# Replacements in a nanobody against a Treponema parvum Hpt domain-containing protein

The binder covers a largely helical surface of an Hpt domain-containing protein from Treponema parvum, where hydrophobic side chains and small glycine and alanine residues lie among polar and charged ones. The binder is a nanobody (VHH), and both chains are numbered sequentially rather than by an antibody scheme. All structures and changes in binding described here are predicted, not measured.

Target sequence: MDLQILDVKQAMDMVDNDESLFTILLEGFLTDTQFDKDRLAELIKQKKFEEAASSVHRVKGAARQLCAQQLAAKGQELEDLLRRKSDEDAALKAKEFFDLYDKTRKIMSDELRRLK

Starting nanobody: QVKLEESGGGLVQAGRSLRLSCAASEHLESFFLVGWFRQAPGKERESVAVILVSPGRTSYADSVKGRFTISRDNAKKTLYLQMNSLKPEDTAVYYCAALSWDSPKPFSWGQGTQVTVSS

This is the structural model for those sequences.
């Protein structure tokens, strides 16, 4: 298993080892209330695919900036599916995304605790 | 390339106020995060005040809470830092920074503006 859910070394390199900035980005991701799994699931059920895609896009962008590359990749897959307005497998792909999101948040929370 | 230009630094007596401005070459709404950072001589750079652009939430370093206020004027593409009740320990080079959603680079930084607070 070569991929990490959160590549802390790469993330620190990208912020020029500014630990306080990395802390702020982690806090921002963990406390950002714009992503709500229940709301995303509801948007998909209601076939509001463009709104759902925009929510996923934002999480994907934040994940990329923090080098959470697995979450970013899964987010890209889900975003692409939603923007095609296909509801085949949308619920399943969203569940996979949610599970990875939860794992990613746990690792980010552990890292934030280590930095404080 | 995003360009950020700070202004408003200078020499000021303790207890007085100063307002920093940062002019951006792009709309502030396009960033993930904008903010002010500072680096005092012999110290690491630290965050001072940031805005997570959506939802617009602000965060401040403990050392400046209640004294500093970050704000923005989206029409002017300008970020502000109002610094009240300045202390000698606020002496630093202050940097404006922005993190873009689409950039592979983590941050764009200004050149910095010196703030010196004399007792």
């Amino acid at each position: 298993m070569d991929l990490q859910i959160l590549d802390v070394k790469q993330a620190m390199d990208m912020v020029d080892n500014d630990e306080s900035l990395f802390t702020i980005l982690l806090e921002g991701f963990l406390t950002d209330t714009q992503f709500d799994k229940d709301r995303l699931a509801e948007l998909i059920k209601q076939k509001k695919f463009e709104e759902a895609a925009s929510s996923v896009h934002r999480v994907k962008g934040a994940a990329r900036q923090l080098c959470a590359q697995q979450l970013a990749a899964k987010g890209q897959e889900l975003e692409d599916l939603l923007r095609r307005k296909s509801d085949e497998d949308a619920a399943l792909k969203a569940k996979e995304f949610f599970d990875l999101y939860d794992k990613t948040r746990k690792i980010m929370s552990d890292e934030l605790r280590r930095l404080k | 390339q995003v360009k950020l230009e700070e202004s408003g630094g200078g020499l000021v007596q303790a207890g007085r106020s100063l307002r920093l401005s940062c002019a951006a070459s792009e709309h502030l709404e396009s960033f993930f995060l904008v903010g002010w950072f500072r680096q005092a001589p012999g110290k690491e750079r630290e965050s001072v005040a940031v805005i997570l652009v959506s939802p617009g939430r602000t965060s401040y370093a403990d050392s400046v809470k209640g004294r500093f206020t970050i704000s923005r004027d989206n029409a002017k593409k300008t970020l502000y830092l109002q610094m009240n009740s300045l202390k000698p320990e606020d002496t630093a080079v202050y940097y404006c920074a922005a993190l873009s959603w689409d950039s592979p680079k983590p941050f764009s930084w200004g050149q910095g503006t010196q703030v010196t607070v004399s007792s």

In the starting design, which is the first lead, CDR1 residues F32 and L33 and CDR3 residue L99 gather around target L25. CDR2 runs along the target from I24 to Q34, CDR3 also reaches target M14, R58, G61 and Q65, and the framework meets target D18, L21 and I24. Each mutant is made from the current lead and compared with it.

## S54L

The S54L mutant is predicted to associate with the target about as readily as the current lead. In CDR2, serine hydrogen-bonds to target Q34, whereas leucine rests against target R58. The polar contact and the packing contact may be of similar worth here, and the replacement is not kept.

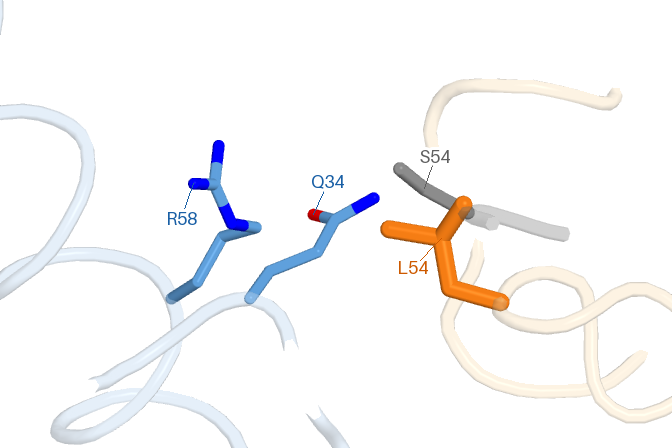
S54L beside target Q34 and R58, with the old side chain in gray, the new one in orange and target residues in blue. Only one of the repeated predictions is pictured each time, with dashes for its possible hydrogen bonds; the discussion ignores those that don't recur across predictions.

## K105T/P106G

With K105T/P106G in CDR3, predicted affinity increases, and this mutant becomes the current lead. Neither lysine nor threonine at 105 holds a steady target contact. P106 lies against target M14, while glycine only grazes target Q65.

The gains appear elsewhere: binder F32 meets target G28, binder L52 meets target I24, and binder S47 forms a backbone hydrogen bond with target D18. A more flexible loop may let the nanobody settle differently, although neither replacement can be credited alone.

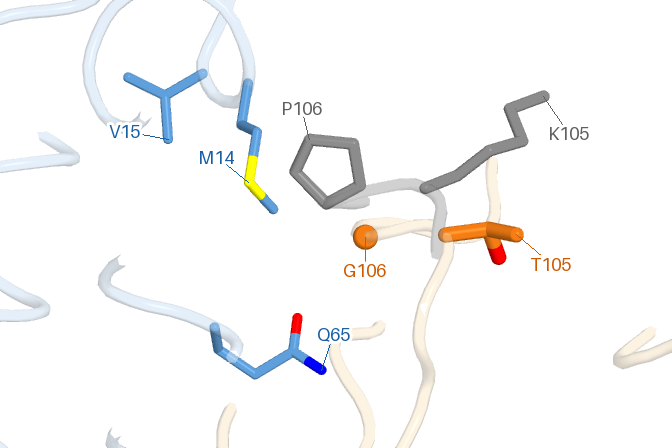
K105T/P106G with target M14, V15 and Q65.

## S54L on the K105T/P106G background

When S54L is added to this background, predicted binding improves, and the replacement is carried forward. Position 54 again exchanges its hydrogen bond to target Q34 for packing against target R58. This time, binder P55 also gains contact with target D32, binder R57 forms a salt bridge to that aspartate, and binder L33 meets target L25. Binder S103 loses a backbone hydrogen bond to target Q65. The value of the leucine apparently depends on how the rest of the nanobody sits.

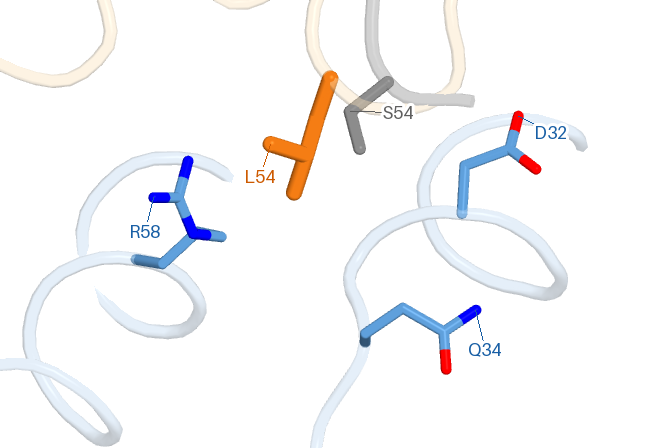
S54L with target D32, Q34 and R58.

## L52I

L52I seems to hurt predicted binding and is dropped. Leucine in this CDR2 position spans target I24 and G28, but isoleucine only brushes I24. In CDR3, P104 and G106 also lose backbone hydrogen bonds to target Q65. Since the two side chains are the same size, shape is the likely cause: isoleucine branches nearer the backbone and may not fill the space over the target glycine.

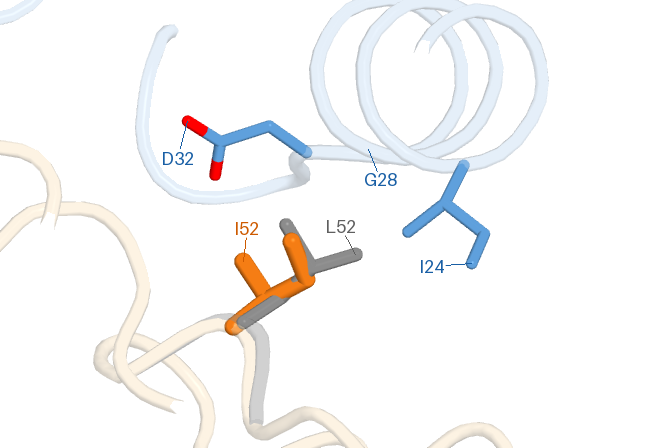
L52I with target I24, G28 and D32.

## S59P/P104G

The S59P/P104G mutant is expected to associate far less readily than the current lead. Proline at CDR2 position 59 gives up the serine's contact with target I24, and glycine at CDR3 position 104 loses the backbone hydrogen bond to target Q65. Hydrogen bonds from binder R57 to target T31 and from binder D102 and T105 to target R64 also disappear. Both replacements alter backbone freedom, so either could distort its loop.

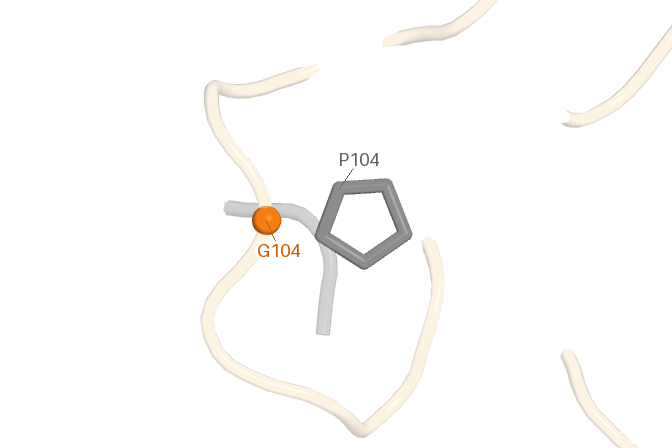
P104G, with no target residue near enough to be drawn.

## L99Q

With L99Q on the binder, computed affinity falls far below that of the current lead. This CDR3 leucine sits against target M14, L25 and Q65. The mutant cannot be placed reliably on the target, so its contacts are unknown. A polar amide is plausibly a poor match for the nonpolar methionine and leucine.

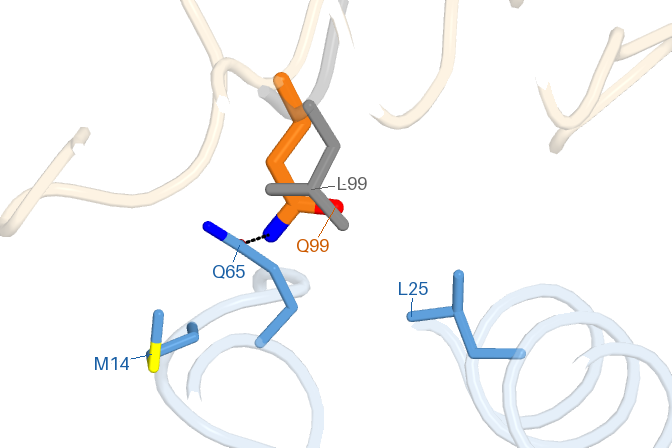
L99Q with target M14, L25 and Q65.

## W101Y

For W101Y, predicted binding improves greatly, and the mutant becomes the current lead. Tyrosine in this CDR3 position keeps the tryptophan's contacts with target R58 and A62 and its backbone hydrogen bond to R64, while exchanging target T33 for G61.

Binder F32 now reaches target L66, and binder S103 gains backbone hydrogen bonds to target R64 and Q65, although binder D102 and T105 each lose a bond to R64. The smaller ring may fit more closely over the helix at G61, where no target side chain stands in its way.

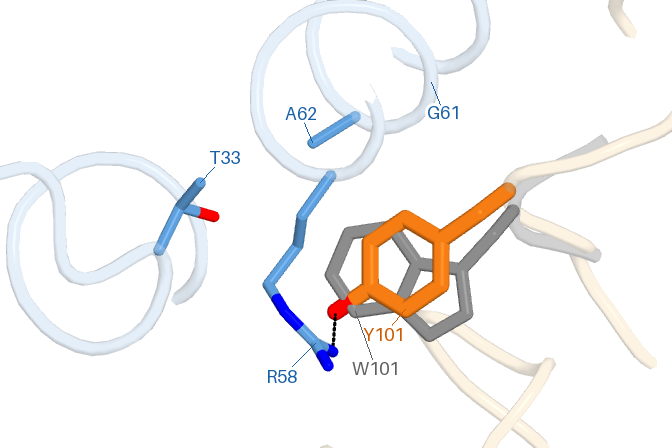
W101Y with target T33, R58, G61 and A62.

## F32H/T105S

F32H/T105S appears to damage predicted binding severely. In CDR1, F32 nestles among target L25, G28, F29, A62 and L66. Histidine retains only A62 and adds a hydrogen bond to target Q65. Serine at 105 loses the threonine's bond to the backbone of target R64.

Binder L33 and L99 also part from target L25 and M14, respectively, and binder Y101 loses its bond to R64. A polar ring in a hydrophobic pocket is a likely cause, but its effect is not separated from that of T105S.

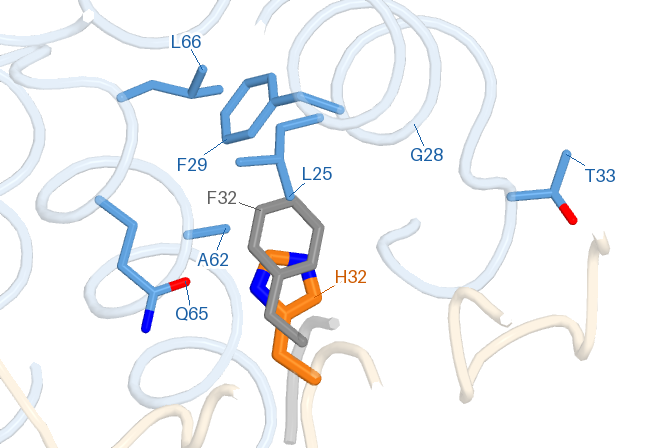
F32H with target L25, G28, F29, T33, A62, Q65 and L66.

## P104I

The P104I mutant is modelled as associating less readily than the current lead. With proline, the backbone at 104 hydrogen-bonds to target Q65, whereas isoleucine makes only glancing contact with target R64 and Q65. The proline ring probably holds CDR3 in a shape that presents its backbone to the target.

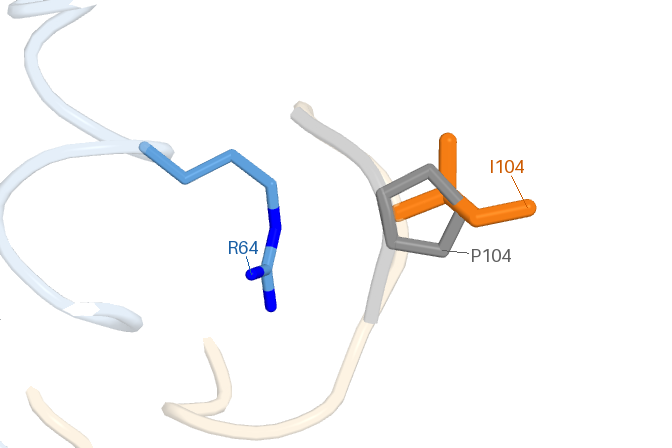
P104I with target R64.

## R57S

With R57S in CDR2, predicted affinity roughly matches that of the current lead, which is retained. Arginine hydrogen-bonds to target T31 and forms a salt bridge with target D32, while serine has no lasting contact. The contacts do not explain this tolerance, though charged interactions can cost about as much in lost hydration as they return.

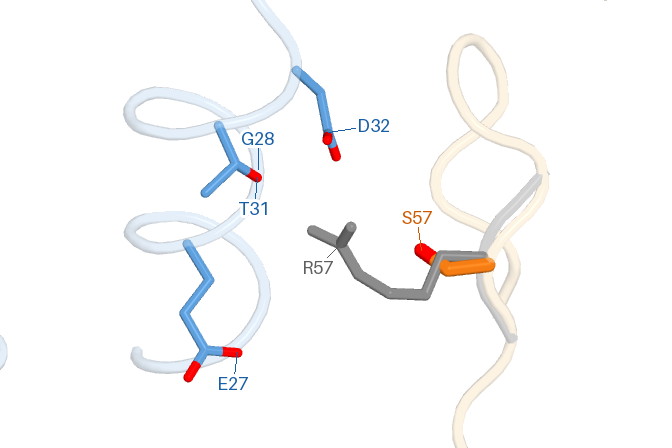
R57S with target E27, G28, T31 and D32.

## G106D

In the case of G106D, computed binding suffers greatly. The glycine's backbone hydrogen bond to target Q65 is lost, and aspartate only skims target M14 and Q65. Neighbouring binder T105 also loses its bond to the backbone of target R64. The loop may need a conformation that glycine adopts easily, and a charge beside methionine could add to the cost.

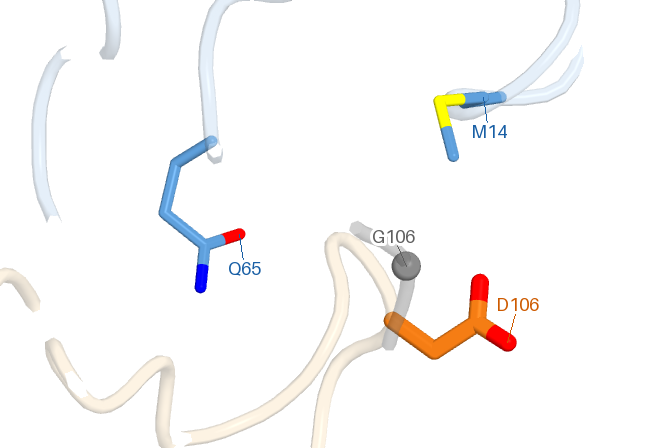
G106D with target M14 and Q65.

## L54Y/R57K

L54Y/R57K seems neutral for predicted binding and is not carried forward. Tyrosine at 54 leans on target D32 in place of R58. Lysine at 57 pairs with target E27, giving up the arginine's bonds to T31 and D32. This part of CDR2 appears able to change partners at little cost, although opposing effects of the two replacements cannot be excluded.

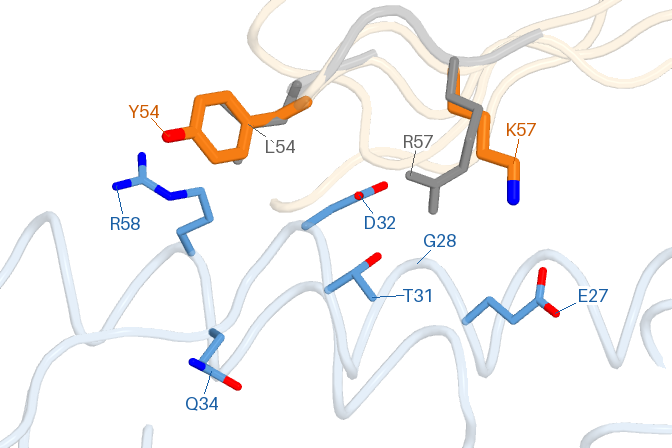
L54Y/R57K with target E27, G28, T31, D32, Q34 and R58.

## L99N

The L99N mutant is predicted to associate far less readily than the current lead. Asparagine stays against target Q65 and hydrogen-bonds to it, but lacks the leucine's contacts with target M14 and L25. The new bond evidently cannot make up for the lost hydrophobic packing, in keeping with the result for glutamine.

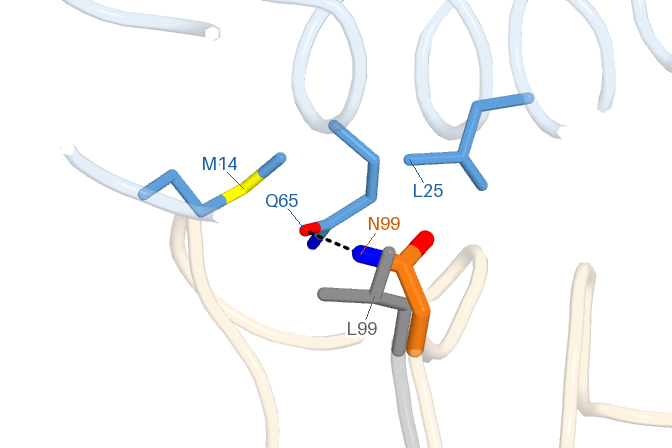
L99N with target M14, L25 and Q65.

## T105W

With T105W on the binder, modelled affinity is about level with the current lead, so threonine stays. Threonine bonds to the backbone of target R64. Tryptophan instead bonds to the backbone of target Q65 and spreads across Q10, M14, Q65 and C67. The broader footprint brings no clear benefit, for reasons the contacts do not reveal.

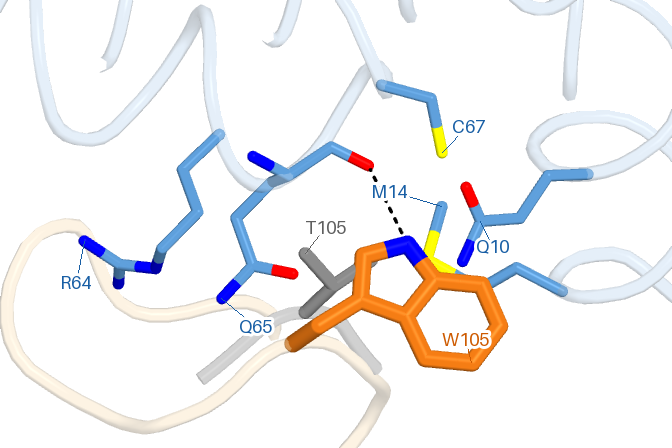
T105W with target Q10, M14, R64, Q65 and C67.

## D102Q/G106I

For D102Q/G106I in CDR3, predicted binding suffers badly. Glutamine at 102 preserves the hydrogen bond to target H57 and adds packing against it. Isoleucine at 106 reaches target M14 but forfeits the backbone bond to Q65. Farther away, binder F32 and L33 leave target L66 and L25, respectively, and the salt bridge from binder R57 to target D32 breaks. Losing the glycine is a plausible cause, given G106D, but D102Q is not tested alone.

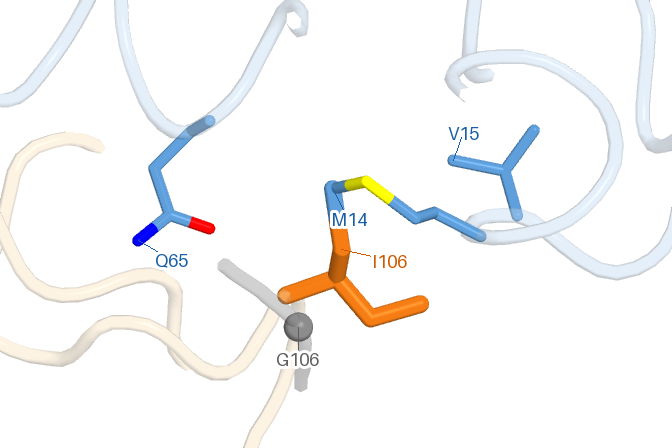
G106I with target M14, V15 and Q65.

## T105N

T105N appears to leave predicted binding about the same, and the current lead stands. Asparagine keeps the hydrogen bond to the backbone of target R64 and adds one to the backbone of Q65. Together with T105W, this suggests that position 105 accepts quite different residues while gaining little from extra contacts.

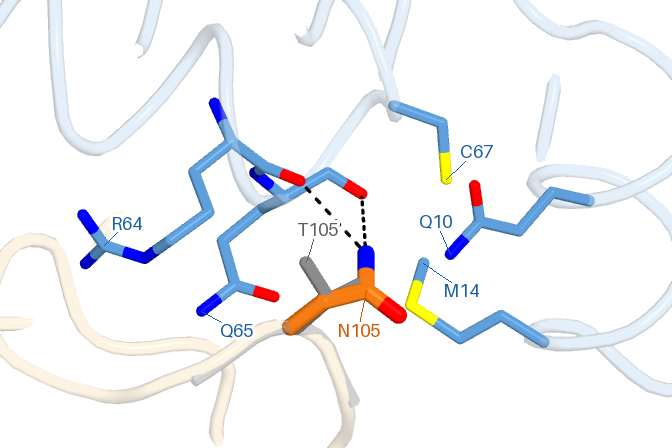
T105N with target Q10, M14, R64, Q65 and C67.

## L99A

The L99A mutant is computed to associate much less readily than the current lead. Alanine still meets target Q65 but falls short of M14 and L25. Binder T105 picks up contact with M14, while binder F32 loses target L66. Because alanine is nonpolar, added polarity cannot account for every result at 99. The likelier common cause is the loss of a hydrophobic side chain large enough to bridge M14 and L25.

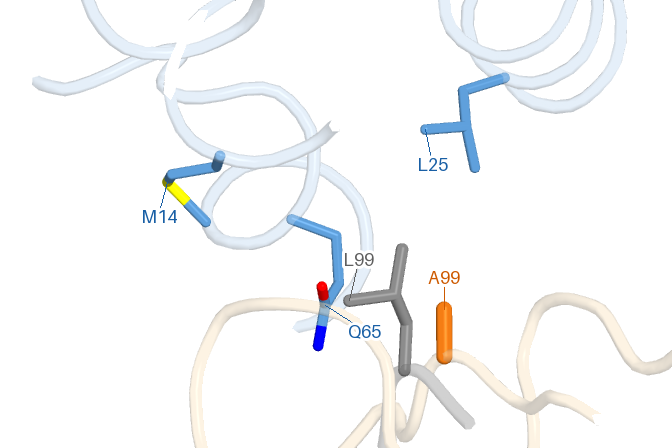
L99A with target M14, L25 and Q65.

## L33M/P104W

With L33M/P104W, predicted affinity drops sharply relative to the current lead. Methionine in CDR1 keeps the leucine's contact with target L25, and tryptophan at 104 keeps the backbone bond to target Q65. The losses flank position 104, where binder S103 no longer bonds to Q65, nor binder T105 to the backbone of target R64. Removing the proline may reshape the loop, but L33M could also contribute.

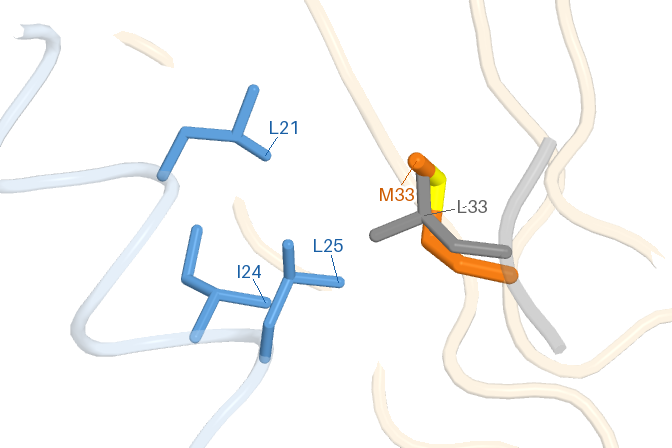
L33M with target L21, I24 and L25.

## The resulting design

The best design overall carries S54L/W101Y/K105T/P106G. It is predicted to bind far better than the starting nanobody, and its interface is modelled with confidence.

Final sequence: QVKLEESGGGLVQAGRSLRLSCAASEHLESFFLVGWFRQAPGKERESVAVILVLPGRTSYADSVKGRFTISRDNAKKTLYLQMNSLKPEDTAVYYCAALSYDSPTGFSWGQGTQVTVSS

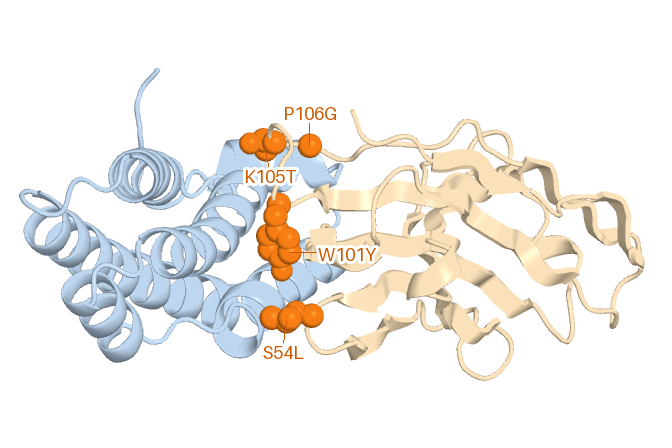
The whole final complex, with the target in pale blue, the binder in pale orange and side chains that differ from the start as orange spheres.

## What this target wants from a binder

The predictions favor a hydrophobic core around target L25. Binder position 99 needs leucine's nonpolar bulk between target M14 and L25, and position 52 prefers leucine to isoleucine over target I24 and G28. Phenylalanine at 32 fills the adjoining pocket, although its importance is inferred from a double mutant. At 101, tyrosine suits the surface formed by target R58, G61 and A62 much better than tryptophan.

They also favor a CDR3 whose backbone hydrogen-bonds to target R64 and Q65, with proline at 104 and glycine at 106. Every mutant that removes either is predicted to bind worse. Leucine at 54, against target R58, helps once K105T/P106G is present. Binder positions 57 and 105 are more permissive, accepting serine and either tryptophan or asparagine, respectively.

The changes to avoid are those that shrink the core side chains or make them polar, and those that disturb the proline and glycine of CDR3. In these predictions, an added hydrogen bond does not compensate for lost core packing, and a wider contact area is not in itself an improvement.